Side-chain changes in a nanobody against a PemK/MazF family toxin

The target is a type II toxin-antitoxin system PemK/MazF family toxin from Photobacterium phosphoreum: MVSKFDVVLVNLDPSVGKECQKTRPCVVVSPTDLNNKLGTVQIAPLMSAKRGWVFRPVVQNKVESEVAIDQIRAINKTRIIRNLGHLSAEDAEKVQVVLEAFYAR

The starting binder is a nanobody of 113 residues: QVQLQESGGGLVQPGGSLRLSCAASGTISFLIYAGWYRQAPGKERELVASIIISGKINYAESVEGRFTISRDNVKNTLYLQMNSLKPEDTAMYYCRDIIRSSWGQGTQVTVSS

Predicted structure:
Amino acid sequence: MVSKFDVVLVNLDPSVGKECQKTRPCVVVSPTDLNNKLGTVQIAPLMSAKRGWVFRPVVQNKVESEVAIDQIRAINKTRIIRNLGHLSAEDAEKVQVVLEAFYAR
Amino acid sequence: QVQLQESGGGLVQPGGSLRLSCAASGTISFLIYAGWYRQAPGKERELVASIIISGKINYAESVEGRFTISRDNVKNTLYLQMNSLKPEDTAMYYCRDIIRSSWGQGTQVTVSS
């Protein structure tokens, strides 16, 4: 069960399994209803190194981080190691506004 | 990477008007979602008005009908027209880029007789 705007820890290297146990926090950006029906979800990585790009909202996730809307990708749910929580309502709104603006006609 | 500079604050009598400006500058000064916040002495900073690039606007109940937020996309400038000012509007007013969580240094508005 993965909801939109959850923060999830994702295994970046599942094909190698044991070579690198690197994980990266990501924001779930796909709709909750779709997440419940599909084997995949769409995520945007959290970046602690801020670039200041206008399409990367700044959110609080242990440390202040950018949500990389420009790097959204689909992942298999099996890559999710654990759920770390949810964005605050304020931060979720930032992400939603940028999603709409980034993909607007 | 965005710098925000407020101006237009001052001392005004009750019922008066002020227009605040917030000039955005820097490498990427374009604003998607921005707003005005205020902080009165001893109180928490609160949202006054916000505007999204689509044109969607939100106002605090306490200022709706009296304040108008607007933006000039050519100048990358955010405005707050404040009419019918009351003593309770006395506060430091801050411009914020909500997306990037950047703040200006603030401009003081004082409403007193």

The site combines a target loop and strand, Arg51 to Val58, with a helical face bearing Glu90, Glu93, Lys94, Val97, Val98 and Ala101. The binder's CDR1 and CDR3 reach both parts, while CDR2 rests on target Val97. Numbering is sequential along each chain and follows no antibody scheme. All structures and binding effects here are computed predictions, not measurements.

1. The first design has leucine in place of Ile32 and tryptophan in place of Tyr33, both in CDR1. Ile32 touches target Val54, Phe55 and Ala101, and Tyr33 touches target Val97. Following these changes, the complex shows improved predicted binding, and both are kept. Leu32 has the same partners, while Trp33 covers target Glu93 and Lys94 as well as Val97. The broader ring may bury more of the helix, though this design alone cannot separate the two changes.

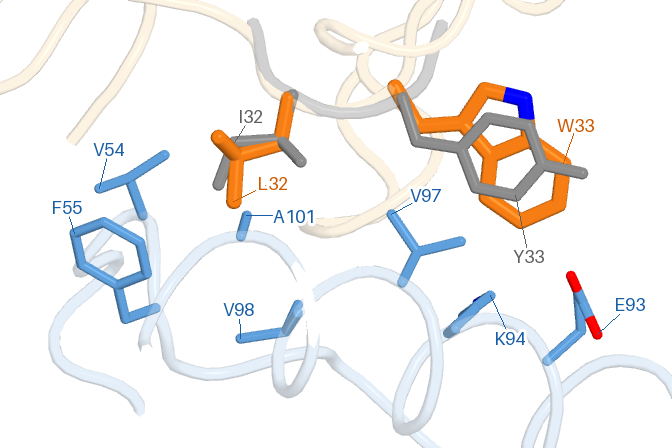
Leucine in place of Ile32 and tryptophan in place of Tyr33, near target Val54, Phe55, Lys94 and Val97, with old side chains gray, new ones orange and target residues blue. Each close-up shows one of several predicted models, with close polar atoms joined by dashes; the text follows the consensus of the predictions, so the two can differ.

2. Next comes alanine in place of Ser101, a CDR3 residue lying against target Val58. Carrying this change, the binder is predicted to bind like the best design so far, and serine stays. Alanine meets the same valine, so the hydroxyl seems to add little.

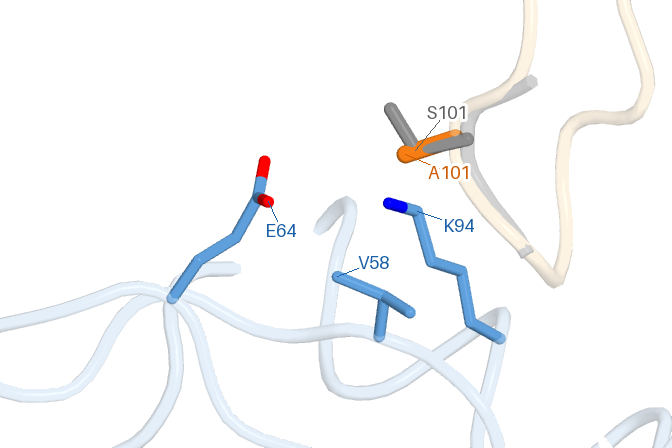
Alanine in place of Ser101, with target Val58, Glu64 and Lys94.

3. This design puts glutamine in place of Trp33, whose ring lies across target Glu93, Lys94 and Val97. With glutamine there, modelled binding is far weaker than for the best design so far. No reliable pose emerges, but a flexible polar side chain is probably a poor substitute for a broad aromatic surface.

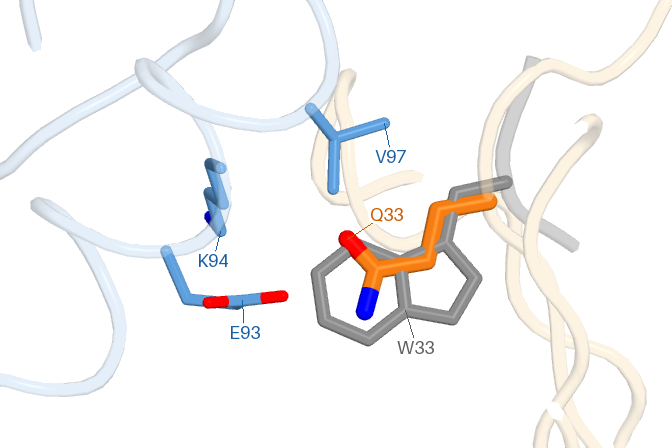
Glutamine in place of Trp33, with target Glu93, Lys94 and Val97.

4. Isoleucine in place of Leu32 restores the original residue beside target Val54, Phe55 and Ala101. According to the prediction, this makes the binder no better or worse at holding the target, and leucine stays. The contacts are unchanged. Since the two isomers appear interchangeable, the first design's gain most likely comes from Trp33.

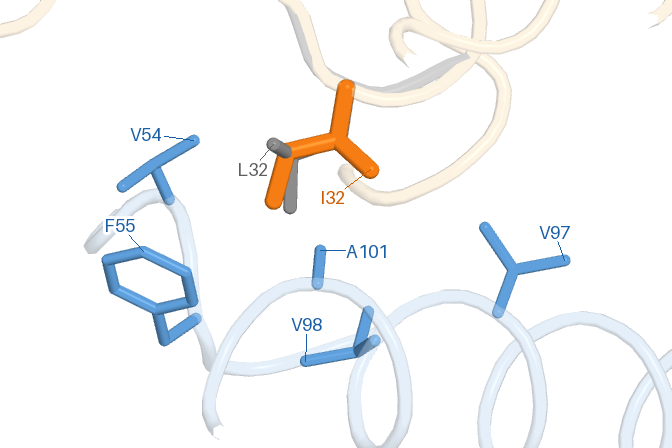
Isoleucine in place of Leu32, with target Val54, Phe55 and Ala101.

5. In CDR3, aspartate goes in place of Ile98, which only grazes target Lys94. Following this change, computed binding is severely impaired. Asp98 makes a backbone hydrogen bond to that lysine, and binder Ser101 also gains a hydrogen bond to it. These contacts do not explain the loss; one possibility is the cost of partly shielding a carboxylate from water.

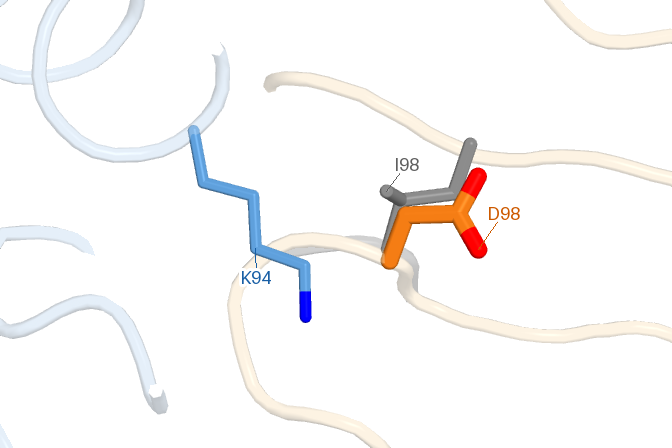
Aspartate in place of Ile98, with target Lys94.

6. This design pairs isoleucine in place of Phe30, a CDR1 residue resting on target Val54, with glutamate in place of Ile98, beside target Lys94. Carrying both, the binder is expected to bind far worse than the best design so far. Ile30 hardly reaches the valine, and Glu98 sits near target Glu90 while making a backbone hydrogen bond to the lysine. Neighbors shift too, with binder Leu32 trading target Phe55 for Val98. Repulsion between the acids is plausible and echoes the aspartate result, but neither change is isolated.

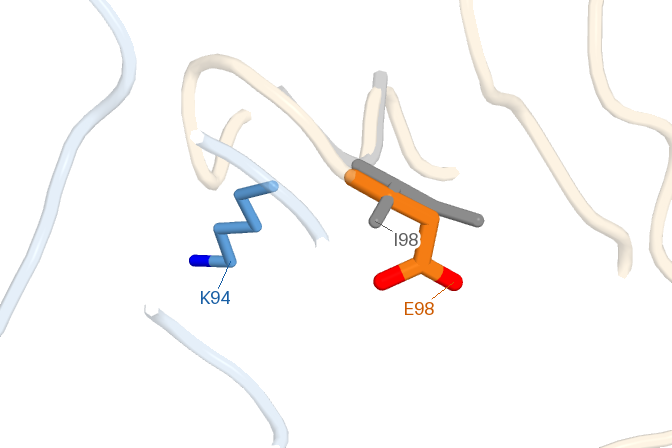
Glutamate in place of Ile98, with target Lys94.

7. Here the only change is leucine in place of Phe30, against target Val54. With leucine there, predicted binding is about the same as for the best design so far, and phenylalanine stays. Leucine preserves the contact, which suggests that it needs no aromatic ring.

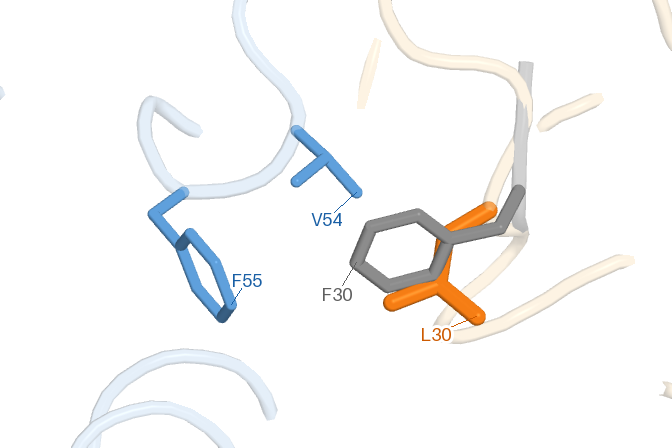
Leucine in place of Phe30, with target Val54 and Phe55.

8. Tryptophan in place of Phe30 comes with asparagine in place of Arg96. The phenylalanine touches target Val54, and the CDR3 arginine lies near the like charge of target Lys94. According to the prediction, the pair makes the binder much worse at holding the target. Trp30 adds a contact with target Phe55 and binder Ser101 hydrogen bonds to the lysine, but Asn96 finds no lasting partner. Losing a positive charge near target Glu90 may matter, although the bulkier ring could also be responsible.

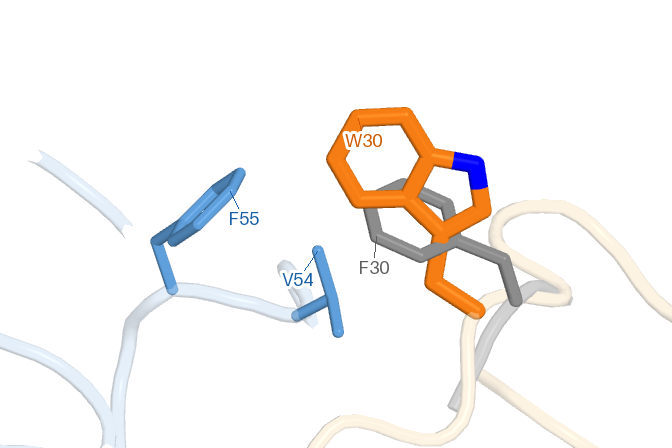
Tryptophan in place of Phe30, with target Val54 and Phe55.

9. This design has methionine in place of Leu32, which sits among target Val54, Phe55 and Ala101. Following the change, the complex shows impaired predicted binding. Methionine keeps those partners and adds target Val98, so the contacts alone do not account for the result. Its flexible chain may cost more to hold still than a branched one.

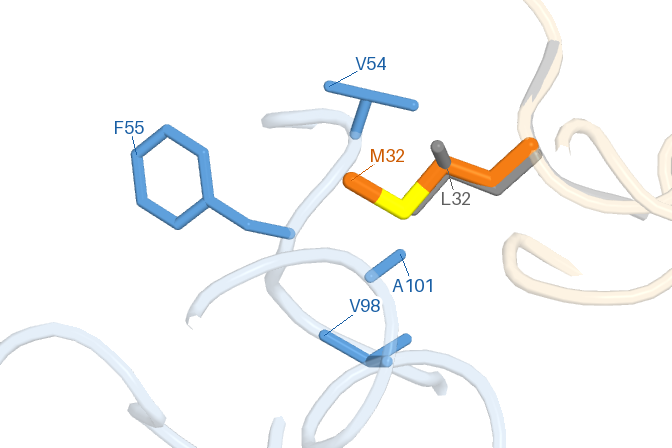
Methionine in place of Leu32, with target Val54, Phe55, Val98 and Ala101.

10. Phenylalanine in place of Leu32 brings a ring to the same hydrophobic patch. Carrying it, the binder is predicted to bind worse than the best design so far. The ring keeps target Val54 and Ala101 and gains Val98, but loses Phe55. The patch seems to suit the compact shapes of leucine and isoleucine.

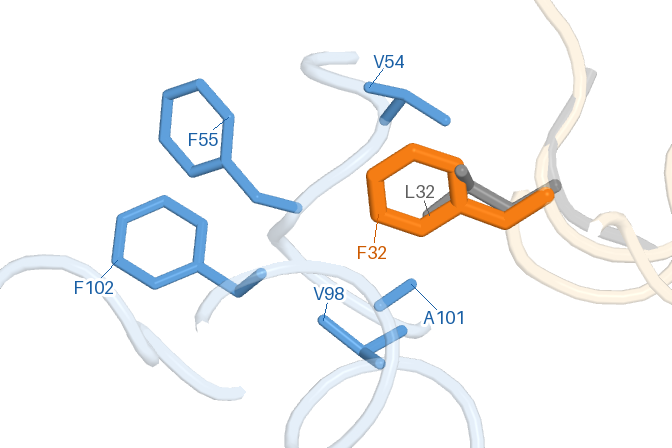
Phenylalanine in place of Leu32, with target Val54, Phe55, Val98, Ala101 and Phe102.

11. Aspartate in place of Arg96 reverses the binder's charge next to target Lys94. With aspartate there, computed binding is far weaker than for the best design so far, and the binder cannot be placed with confidence. An acid might seem a natural partner for the lysine, but target Glu90 is also nearby and may repel it.

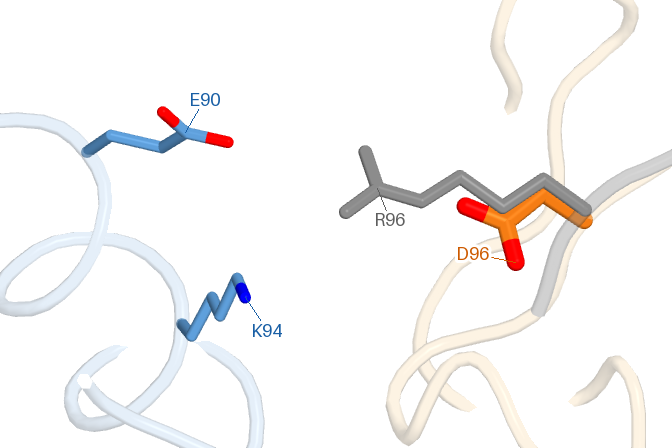
Aspartate in place of Arg96, laid onto the earlier design's pose, with target Glu90 and Lys94.

12. In CDR2, arginine goes in place of Ile52, which leans on target Val97. According to the prediction, the binder holds the target about as well as before, and the change is not kept. Arginine retains the valine contact and forms a salt bridge with target Glu93. The cost of ordering a long side chain and stripping water from both charges may cancel the benefit.

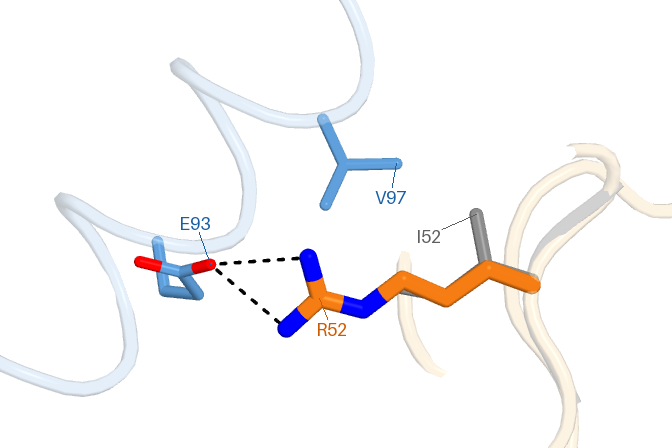
Arginine in place of Ile52, with target Glu93 and Val97.

13. This design has alanine in place of Ile99. That CDR3 residue nestles among target Pro57, Lys94, Val97 and Val98, and its backbone hydrogen bonds to the backbone of target Val58. Following the change, predicted binding is greatly impaired, with no dependable pose. A methyl group probably leaves a gap where isoleucine bridges the target's loop and helix.

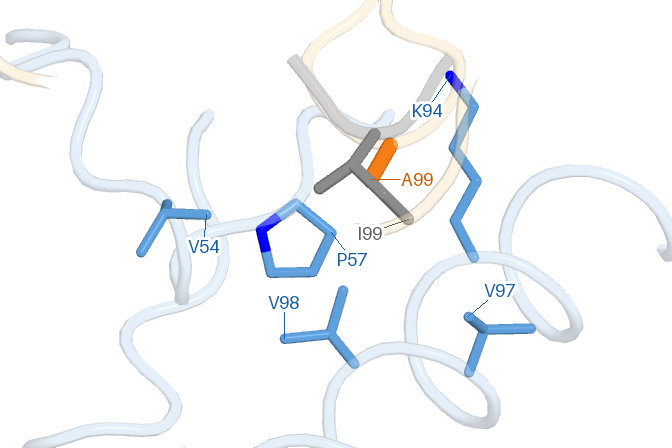
Alanine in place of Ile99, with target Pro57, Lys94, Val97 and Val98.

14. Lysine in place of Arg96 puts a different positive group near target Lys94. Carrying it, the binder is expected to bind like the best design so far, and arginine stays. Lys96 forms a salt bridge with target Glu90. Set beside the aspartate result, this suggests that positive charge matters more here than the group that carries it.

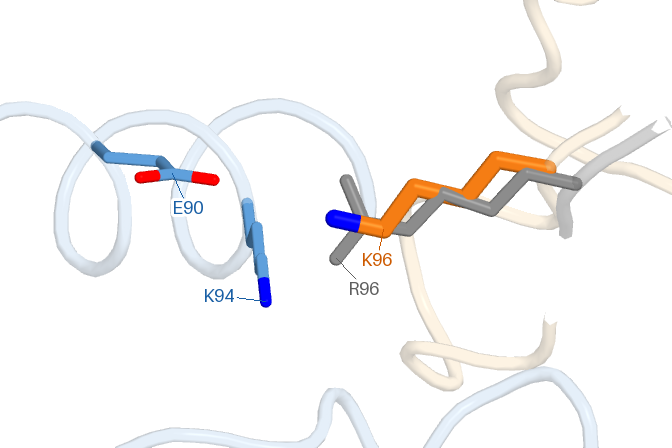
Lysine in place of Arg96, with target Glu90 and Lys94.

15. In CDR1, aspartate goes in place of Ile28, which touches target Trp53 and Val54. With aspartate there, modelled binding is stronger than for the best design so far, and the change is carried forward. Asp28 keeps both contacts and adds a hydrogen bond to the backbone of target Val54, while binder Ser101 eases away from target Val58. The new bond probably supplies the gain, since a carboxylate can pair with a backbone NH and isoleucine's side chain cannot.

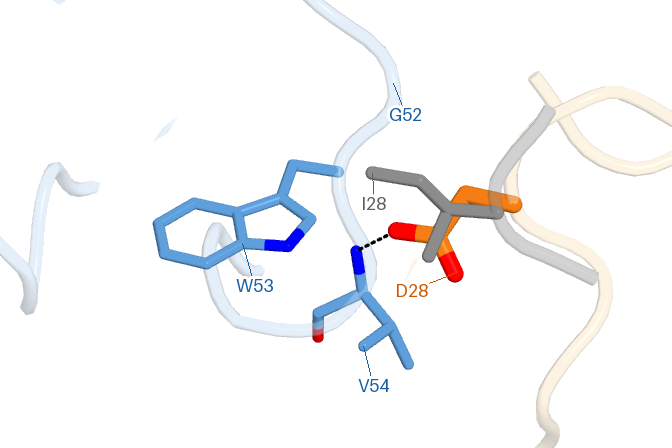
Aspartate in place of Ile28, with target Gly52, Trp53 and Val54.

16. Next is glutamine in place of Ser101, which now only brushes target Val58, Glu64 and Lys94. According to the prediction, this makes the binder worse at holding the target. Glutamine settles against the valine, which does not explain the loss. Since alanine is tolerated, the position may prefer small residues.

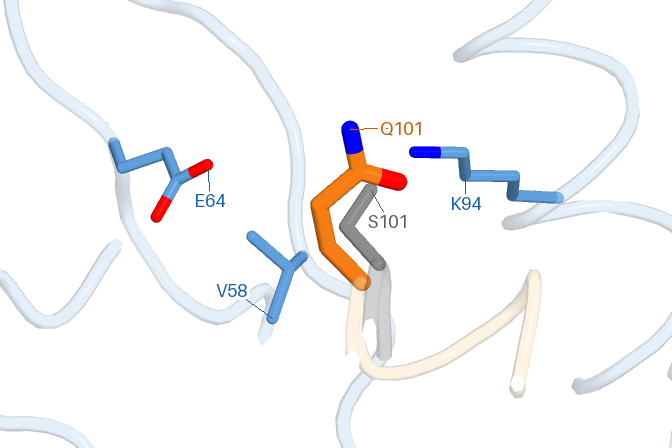
Glutamine in place of Ser101, with target Val58, Glu64 and Lys94.

17. This design puts tyrosine in place of Ile52, against target Val97. Following the change, the complex shows improved predicted binding, and tyrosine is kept. It maintains the valine contact and hydrogen bonds to target Glu93, while binder Ser101 returns to target Val58. Being neutral and more rigid than arginine, tyrosine may reach the same glutamate at lower cost.

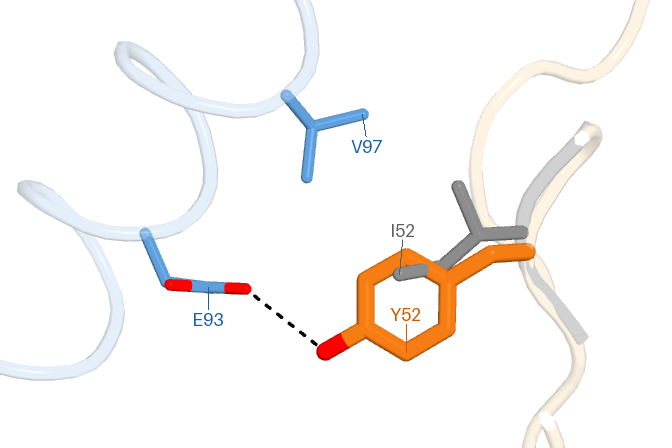
Tyrosine in place of Ile52, with target Glu93 and Val97.

18. Leucine goes in place of Ile53, a CDR2 residue with no persistent target contact. Carrying it, the binder is predicted to bind like the best design so far, and isoleucine stays. Leucine finds no steady partner either, so the position probably lies outside the interface.

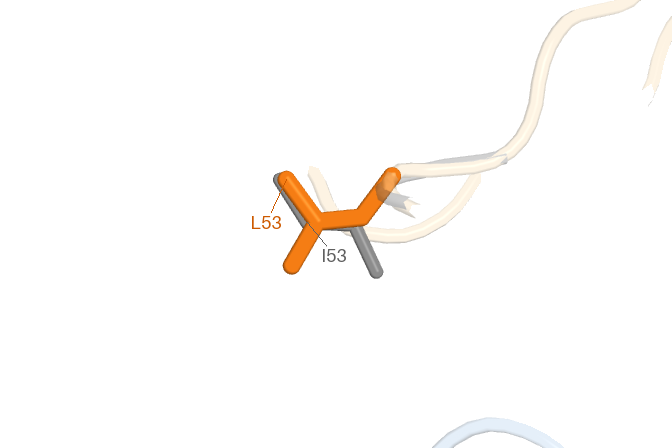
Leucine in place of Ile53, with no target residue close enough to be drawn.

The best design overall comes from design 17, with aspartate in place of Ile28, leucine in place of Ile32, tryptophan in place of Tyr33 and tyrosine in place of Ile52. Its interface is modelled with confidence, and it is predicted to bind far better than the starting nanobody.

Its sequence is: QVQLQESGGGLVQPGGSLRLSCAASGTDSFLLWAGWYRQAPGKERELVASIYISGKINYAESVEGRFTISRDNVKNTLYLQMNSLKPEDTAMYYCRDIIRSSWGQGTQVTVSS

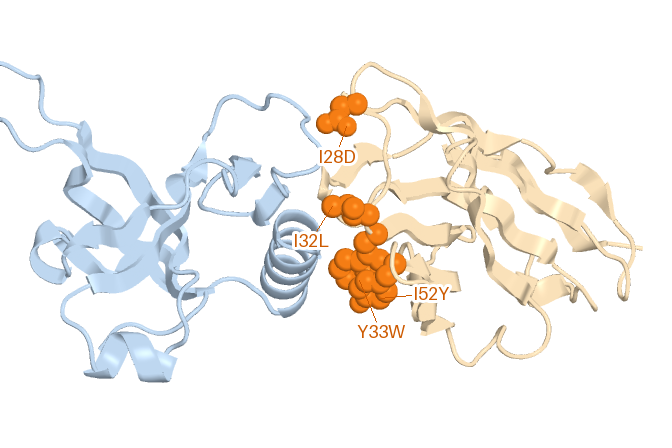
The whole final complex, with the target pale blue, the binder pale orange and the side chains that differ from the start as orange spheres.

Against this target, the predictions favor a hydrophobic center with well-placed polar groups around it. Binder Ile99 and Trp33 appear to carry the interface, the first bridging the target's loop and helix and the second laying a broad ring on the helix. Binder position 32 suits leucine or isoleucine, and position 30 accepts phenylalanine or leucine. Around that center, the favored binder residues are aspartate at 28 for the backbone of target Val54, tyrosine at 52 for target Glu93 and Val97, arginine or lysine at 96 for target Glu90, and a small residue at 101.

The predictions disfavor acids at binder positions 96 and 98, alanine at 99, glutamine at 33 or 101, and methionine or phenylalanine at 32. An added contact appears to help only when the side chain's shape and charge also suit its surroundings.